Substitutions in a minibinder against a DUF4189 protein

The target is a DUF4189 domain-containing protein from Mesorhizobium, possibly one domain of a longer chain. Its site is an exposed strand edge flanked by helices and loops.

Target sequence: MAGSQGDKRFPPTLPDSPKDPCTKAWKAYVAAGGHSAYAITPYSRVRDIFVICGSSLNAKTQAAAEEKAMASCVRTRDSYKGKINIGGVCEIAASK

Starting minibinder, 64 residues: HLRSKLEIWEDKDGYINIAASVADDNGNVGVVISARRSKDDVEELRRLARLFKEALEEMAAEMN

Here is the predicted structure of the unmutated complex.
């Protein structure tokens, strides 16, 4: 069931490969019927860069989905701080 | 219940992709990082695979 704040869908730029888990997670987000969210760091296909994403599907509220998806993306990004260069920060690309 | 995966594959352009992910039984993807490198960069590929594996284990533990 969609959230009370409406459906925010803005497709992010994703890795080309359908095998990439961030692409699979986006497709699962699109397919989910309940309150869901998808967070991702900026991605550019013109350079070898890292992409980080997180999602939360079918949460109790849209806000809860956003909080969980953002937390997951941020936790992952922080775990690589100082080990690899991540170009940008996590943002909610879509939620409902 | 969480499942963690470390995946490595060659894409259609000949690059090697390394991705680490943690998902639960509902398909929520809690953690994903992916990288794409030339297959000739063997030492960097080996380094990233180790880094992704280690970080994946830490994040899976933190998620429960």
């Amino acid at each position: 069931m969609a959230g009370s704040q409406g459906d925010k869908r803005f497709p992010p730029t994703l890795p080309d490969s359908p095998k990439d888990p961030c692409t699979k997670a986006w497709k699962a987000y699109v397919a989910a019927g309940g309150h869901s969210a998808y967070a991702i760091t900026p991605y550019s296909r013109v350079r070898d860069i890292f992409v980080i994403c997180g999602s939360s599907l079918n949460a109790k509220t849209q806000a809860a989905a956003e909080e969980k998806a953002m937390a997951s993306c941020v936790r992952t990004r922080d775990s690589y701080k100082g080990k690899i260069n991540i170009g940008g920060v996590c943002e909610i690309a879509a939620s409902k | 219940h969480l499942r963690s995966k470390l995946e490595i594959w060659e894409d259609k352009d000949g690059y090697i992709n390394i991705a680490a992910s943690v998902a639960d039984d509902n398909g929520n993807v809690g953690v994903v990082i992916s990288a794409r490198r030339s297959k000739d960069d063997v030492e960097e590929l080996r380094r990233l695979a180790r880094l992704f594996k280690e970080a994946l284990e830490e994040m899976a533990a933190e998620m429960n």

The binder's third strand pairs with that edge, its Val29, Val32 and Ser34 making backbone hydrogen bonds with target Ser55, Cys53 and Val51. On one side, the binder's sheet meets the target from Ser17 to Ala25. On the other, its helix covers target Phe50, Thr76, Tyr80 and Lys83. All structures and binding outcomes here are computed predictions, not measurements. Each variant is compared with the working design, the best so far.

G27K replaces binder Gly27, which only grazes target Leu57. If we introduce it, predicted binding holds steady, so the glycine stays. The lysine merely brushes target Ser55, while the binder shifts and its Asn28 takes over from Val29 in pairing with that serine. Gained and lost contacts probably offset each other.

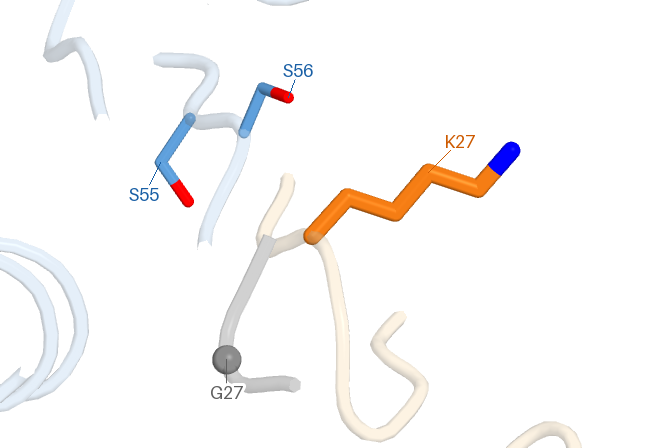
G27K near target Ser55 and Ser56, with the old binder laid onto the new pose, the old residue gray, the new orange and the target's residues blue. Only one of the repeated predictions is pictured each time, with dashes for its possible hydrogen bonds; the text follows the consensus of the predictions, so the two can differ.

G30E and R37P alter binder Gly30, lightly touching target Ser72 and Thr76, and binder Arg37, resting on target Phe50. The predicted call is no real difference, and neither is kept. The glutamate only skims the target helix and the proline makes no lasting contact, suggesting that the arginine's packing is dispensable.

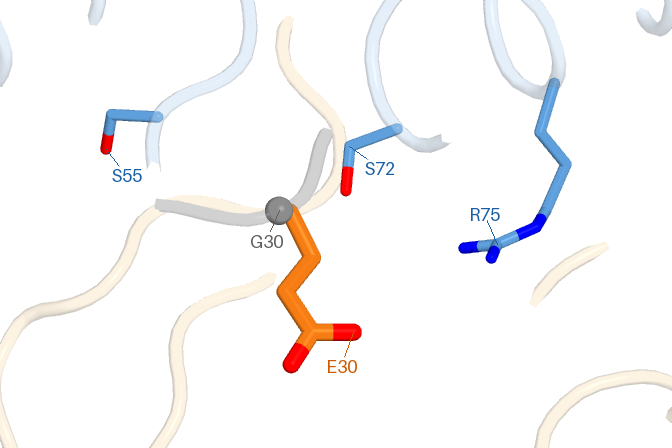
G30E beside target Ser55, Ser72 and Arg75.

F52I changes Phe52 in the binder's helix, which lies against target Phe50 and Tyr80. This variant is predicted to be a worse binder than the working design. No reliable bound arrangement emerges, but a shorter, branched side chain plausibly cannot span the two aromatic residues as the ring does.

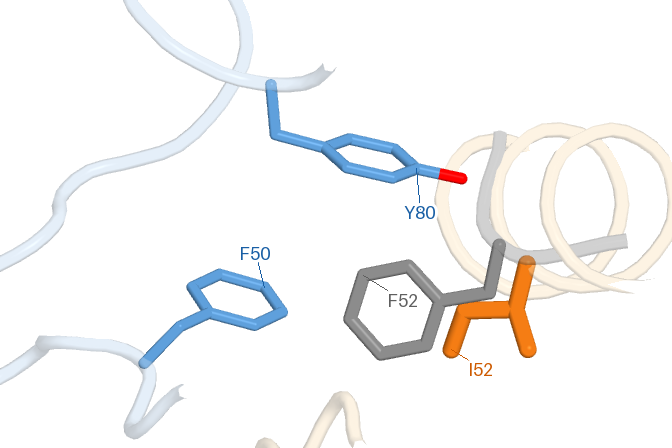
F52I with target Phe50 and Tyr80.

N28R and V29I replace binder Asn28, hydrogen-bonded to the backbone of target Leu57, and binder Val29, which touches target Ala25 and pairs with Ser55. With both introduced, we see about the same modelled binding, and the working design stands. Binder Arg28 takes over the valine's contacts, while Ile29 turns toward target Ser72 and Thr76. This end of the strand apparently can slip into another pairing at little cost.

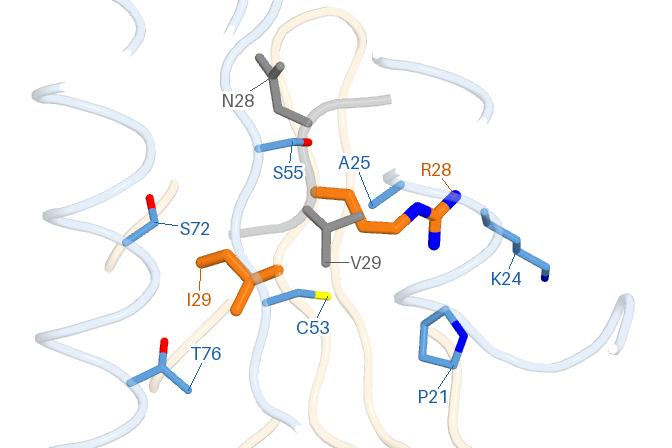
N28R and V29I near target Pro21, Lys24, Ala25, Ser55, Ser72 and Thr76, with the old binder laid onto the new pose.

E7F and E62R remove two peripheral binder glutamates, the first grazing target Lys19, Pro21 and Lys24, the second target Arg75. The computed call is worse, with no dependable complex to inspect. Both acids sit near basic target residues, so lost charge attraction is one possible cause.

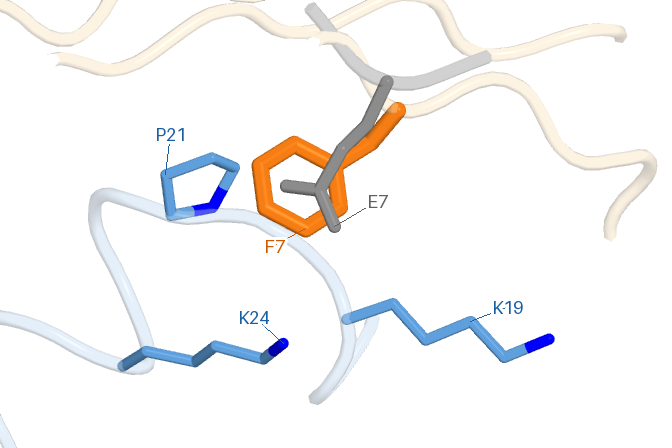
E7F near target Lys19, Pro21 and Lys24.

V32M and R47W change binder Val32, nestled against target Pro21, Cys22 and Cys53, and binder Arg47, hydrogen-bonded to the backbone of target Lys83. The variant is expected to bind less well than the working design, and its placement is uncertain. Methionine may crowd the paired strands, though the tryptophan could equally be responsible.

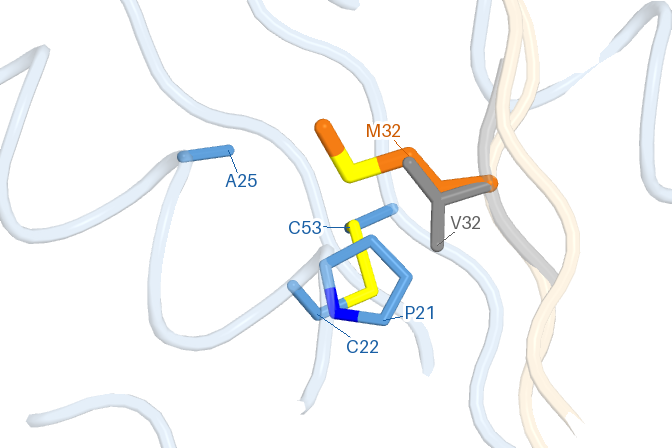
V32M with target Pro21, Cys22, Ala25 and Cys53.

V32A alone trims that same valine facing target Pro21, Cys22 and Cys53. If we introduce it, predicted binding tightens, and this becomes the working design. Binder Ala32 keeps the proline contact and the backbone pairing, while the backbone of binder Gly30 gains a hydrogen bond to target Thr76. A methyl group probably lets the strand settle more comfortably in a cramped spot.

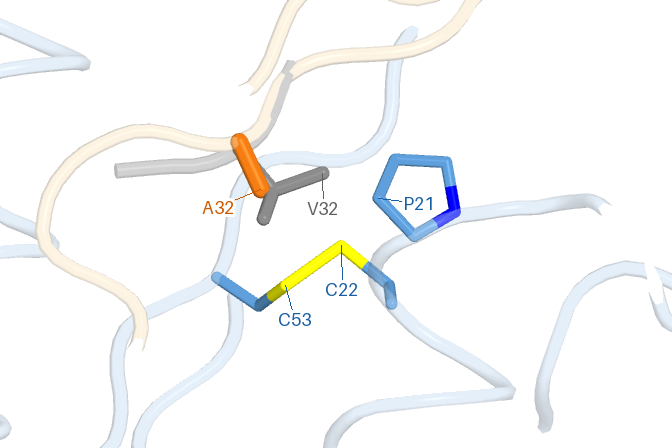
V32A against target Pro21, Cys22 and Cys53.

N28D and L51Y replace binder Asn28, bonded to the backbone of target Leu57, and binder Leu51, lying against target Lys83. The predicted call is worse. The aspartate forms a salt bridge with target Lys68, but the tyrosine hardly engages, and binder Gly30 loses its hydrogen bond. A poorly fitting ring may outweigh the new charge pair.

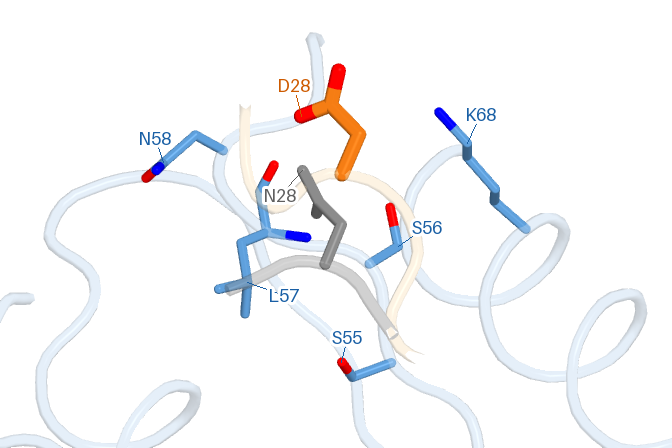
N28D among target Ser55, Ser56, Leu57, Asn58 and Lys68.

N28D now comes with I33T, which changes binder Ile33, in contact with target Ile52 and Tyr80. This variant is modelled as a better binder than the working design, and both substitutions carry forward. Binder Asp28 hydrogen-bonds to target Ser56. Binder Thr33 takes different partners, bonding to target Asp20 and pairing with Val51, which suggests a shift in strand register. Neither substitution can be credited alone.

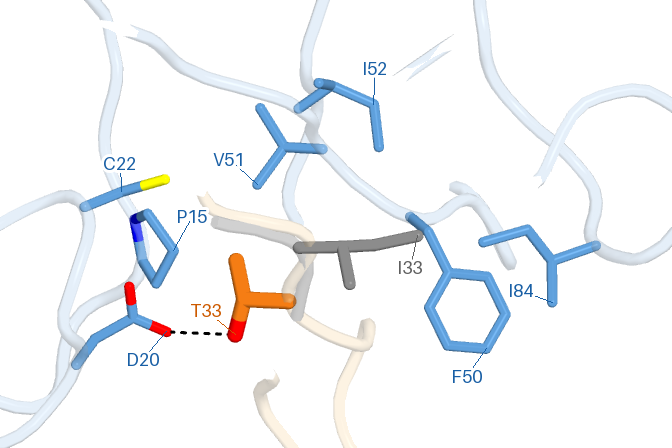
I33T with target Asp20, Cys22, Phe50, Val51 and Ile52.

T33I and A55E replace that threonine, bonded to target Asp20 and Val51, and Ala55 in the binder's helix, touching target Tyr80. With both introduced, we see far tighter predicted binding, giving a new working design. Binder Ile33 returns to target Ile52 and Tyr80. Binder Glu55 lies against the same tyrosine, hydrogen-bonds to target Ser79 and forms a salt bridge with target Lys83. Glutamate reaches polar partners that alanine cannot, which likely helps, although the restored hydrophobic packing may share the credit.

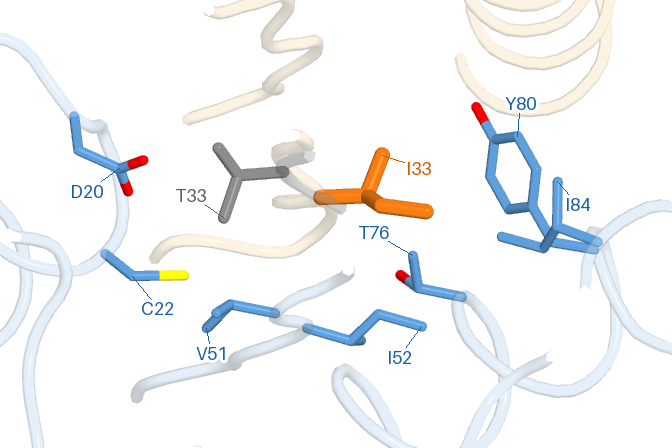
T33I with target Asp20, Val51, Ile52 and Tyr80.

D28N and V31T alter binder Asp28, now engaging target Ser56, Leu57 and Lys68, and binder Val31, only brushing target Cys53 and Thr76. The computed call is worse. The threonine hydrogen-bonds to target Thr76, but the neutral asparagine merely rests on target Leu57. Losing the salt bridge may hurt, as may losing the hydrogen bonds from binder Asn26 and Gly30.

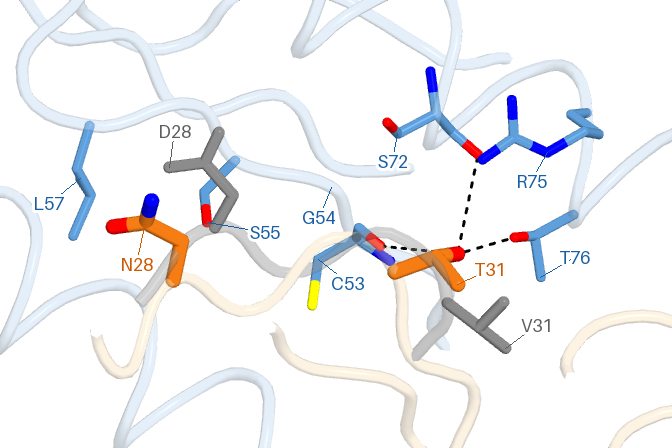
D28N and V31T near target Cys53, Ser55, Leu57, Ser72 and Thr76.

A32I and S34Y enlarge binder Ala32, set against target Pro21 and Cys53, and binder Ser34, bonded to target Asp20 and Val51. The variant is predicted to bind far worse than the working design and cannot be placed reliably. Both positions pair with the target's backbone, so bulk here probably holds the strands apart.

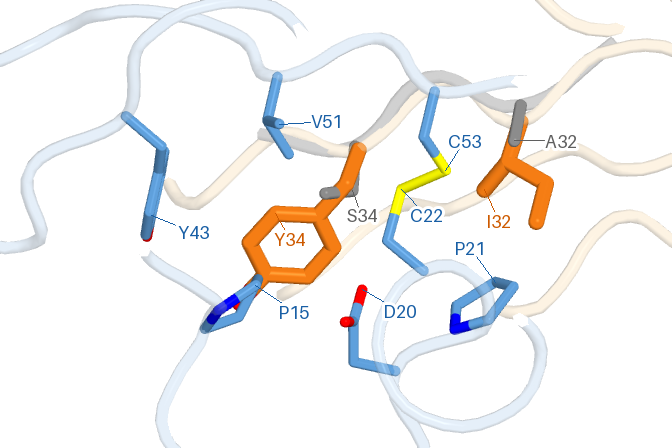
A32I and S34Y with target Asp20, Pro21, Cys22, Val51 and Cys53.

S34T adds just a methyl group to that serine beside target Asp20. If we introduce it, expected binding stays level, and serine is retained. Binder Thr34 preserves both hydrogen bonds, and binder Arg36 gains backbone pairing with target Ile49. A small hydroxyl-bearing residue seems sufficient, with the extra contacts bringing no evident benefit.

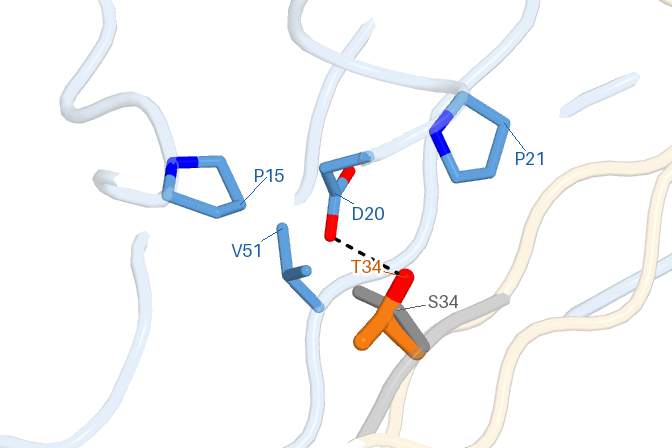
S34T beside target Pro15, Asp20, Pro21 and Val51.

G30V and V31T change binder Gly30, whose backbone bonds to target Thr76, and its lightly engaged neighbor Val31. The predicted call is no real difference, so neither is adopted. Binder Val30 pairs with target Ser55, while the threonine hydrogen-bonds to target Thr76 and the backbones of Cys53 and Ser72. These gains may be balanced by losses, including the bond from binder Asn26 to target Leu57.

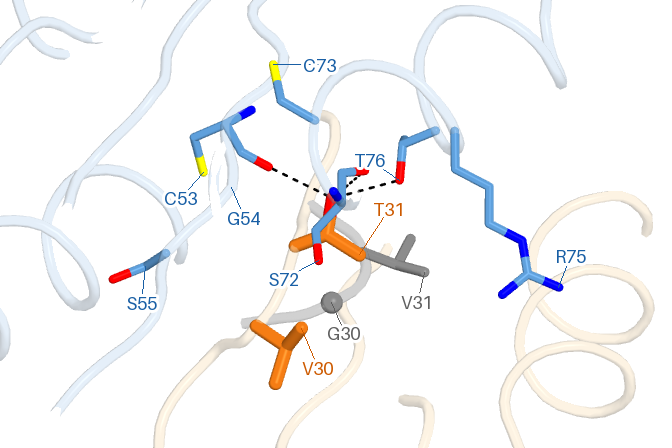
G30V and V31T near target Cys53, Ser55, Ser72 and Thr76.

A32G and M59L replace binder Ala32, touching target Pro21 and Cys53, and binder Met59, lying over target Ser79 and Tyr80. This variant is computed to be a far worse binder than the working design. Glycine keeps the backbone pairing but loses the packing, leucine contacts target Arg75 instead, and binder Glu55 loses its bond to target Ser79. Both flanks of the interface appear to loosen.

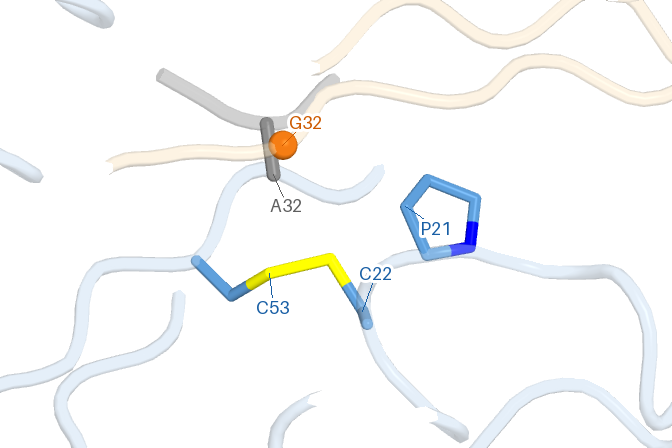
A32G against target Pro21, Cys22 and Cys53.

V31T alone changes the binder valine that skims target Cys53 and Thr76. If we introduce it, predicted binding weakens. The threonine again bonds to target Cys53, Ser72 and Thr76, but binder Asn26 and Gly30 lose their hydrogen bonds, and binder Ala32 its packing against target Cys53. Satisfying the hydroxyl may pull the strand out of position. This also suggests that G30V compensates for the threonine, and that D28N need not explain the earlier decline.

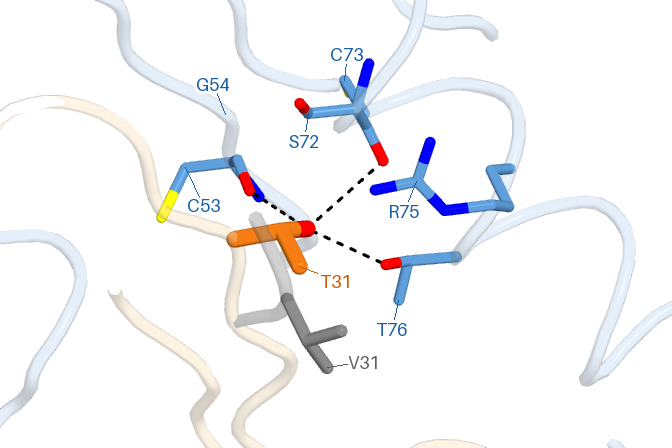
V31T with target Cys53, Gly54, Ser72 and Thr76.

G30S and A32P replace binder Gly30, bonded to target Thr76, and binder Ala32, against target Pro21 and Cys53. The modelled call is far worse. The serine finds no stable partner, and binder Glu55 loses its bond to target Ser79. Proline retains packing and backbone pairing, so the contacts explain little of so large a drop. Its constrained backbone and missing amide hydrogen may suit a strand poorly.

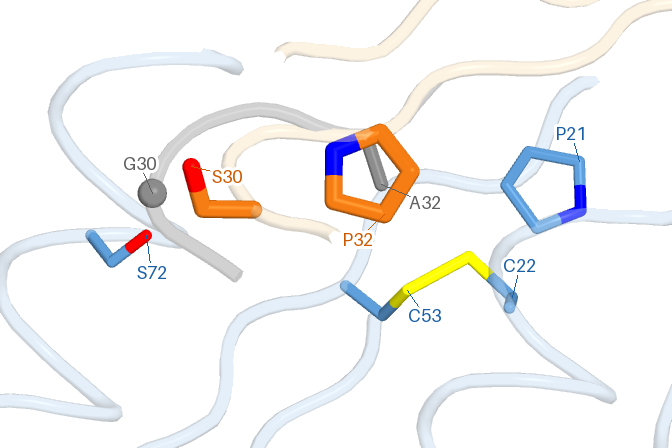
G30S and A32P near target Pro21, Cys22, Cys53 and Ser72.

W9N and L51Q change binder Trp9, which covers target Ser17, Lys19 and Asp20 and hydrogen-bonds to the serine, and binder Leu51, against target Tyr80 and Lys83. The variant is predicted to bind far worse than the working design, with no trustworthy bound structure. Polar amides probably cannot replace these broad nonpolar surfaces, though their separate effects are unknown.

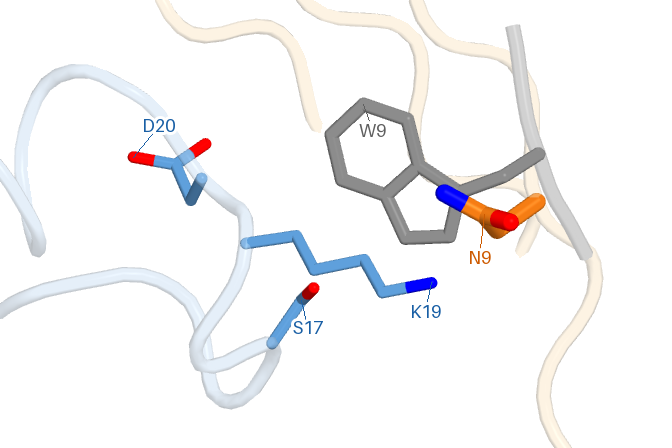
W9N with target Ser17, Lys19 and Asp20.

The best design overall comes from the T33I and A55E variant. It differs from the start by N28D, V32A and A55E, and is predicted to bind far better.

Final sequence: HLRSKLEIWEDKDGYINIAASVADDNGDVGVAISARRSKDDVEELRRLARLFKEELEEMAAEMN

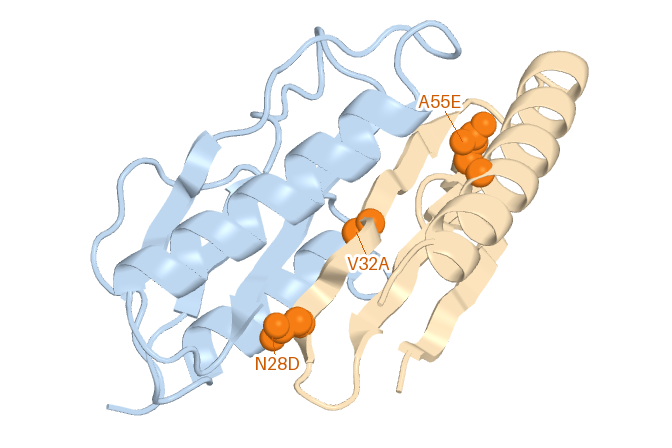
The final complex, with the target pale blue, the binder pale orange and the side chains that differ from the start as orange spheres.

For this target, the predictions favor a binder strand paired along target Val51 to Ser55, with closely fitted side chains. Alanine is preferred at binder position 32, where it outperforms valine in a direct comparison, and serine or threonine at 34 supplies a hydroxyl for target Asp20. Valine is favored over threonine at 31. The best combination also places isoleucine at 33 against target Ile52 and Tyr80, and aspartate at 28 near target Lys68.

Around that strand, the predictions favor an aromatic binder Phe52 across target Phe50 and Tyr80. Paired substitutions give less direct support for binder Glu55 beside target Ser79 and Lys83, and for the packing of binder Trp9, Leu51 and Met59. Binder positions 27 and 37 appear tolerant. The predictions argue against bulk at 32 or 34 and glycine or proline at 32, although each is seen only alongside another substitution, and against adding a hydrogen bond at the expense of neighboring contacts.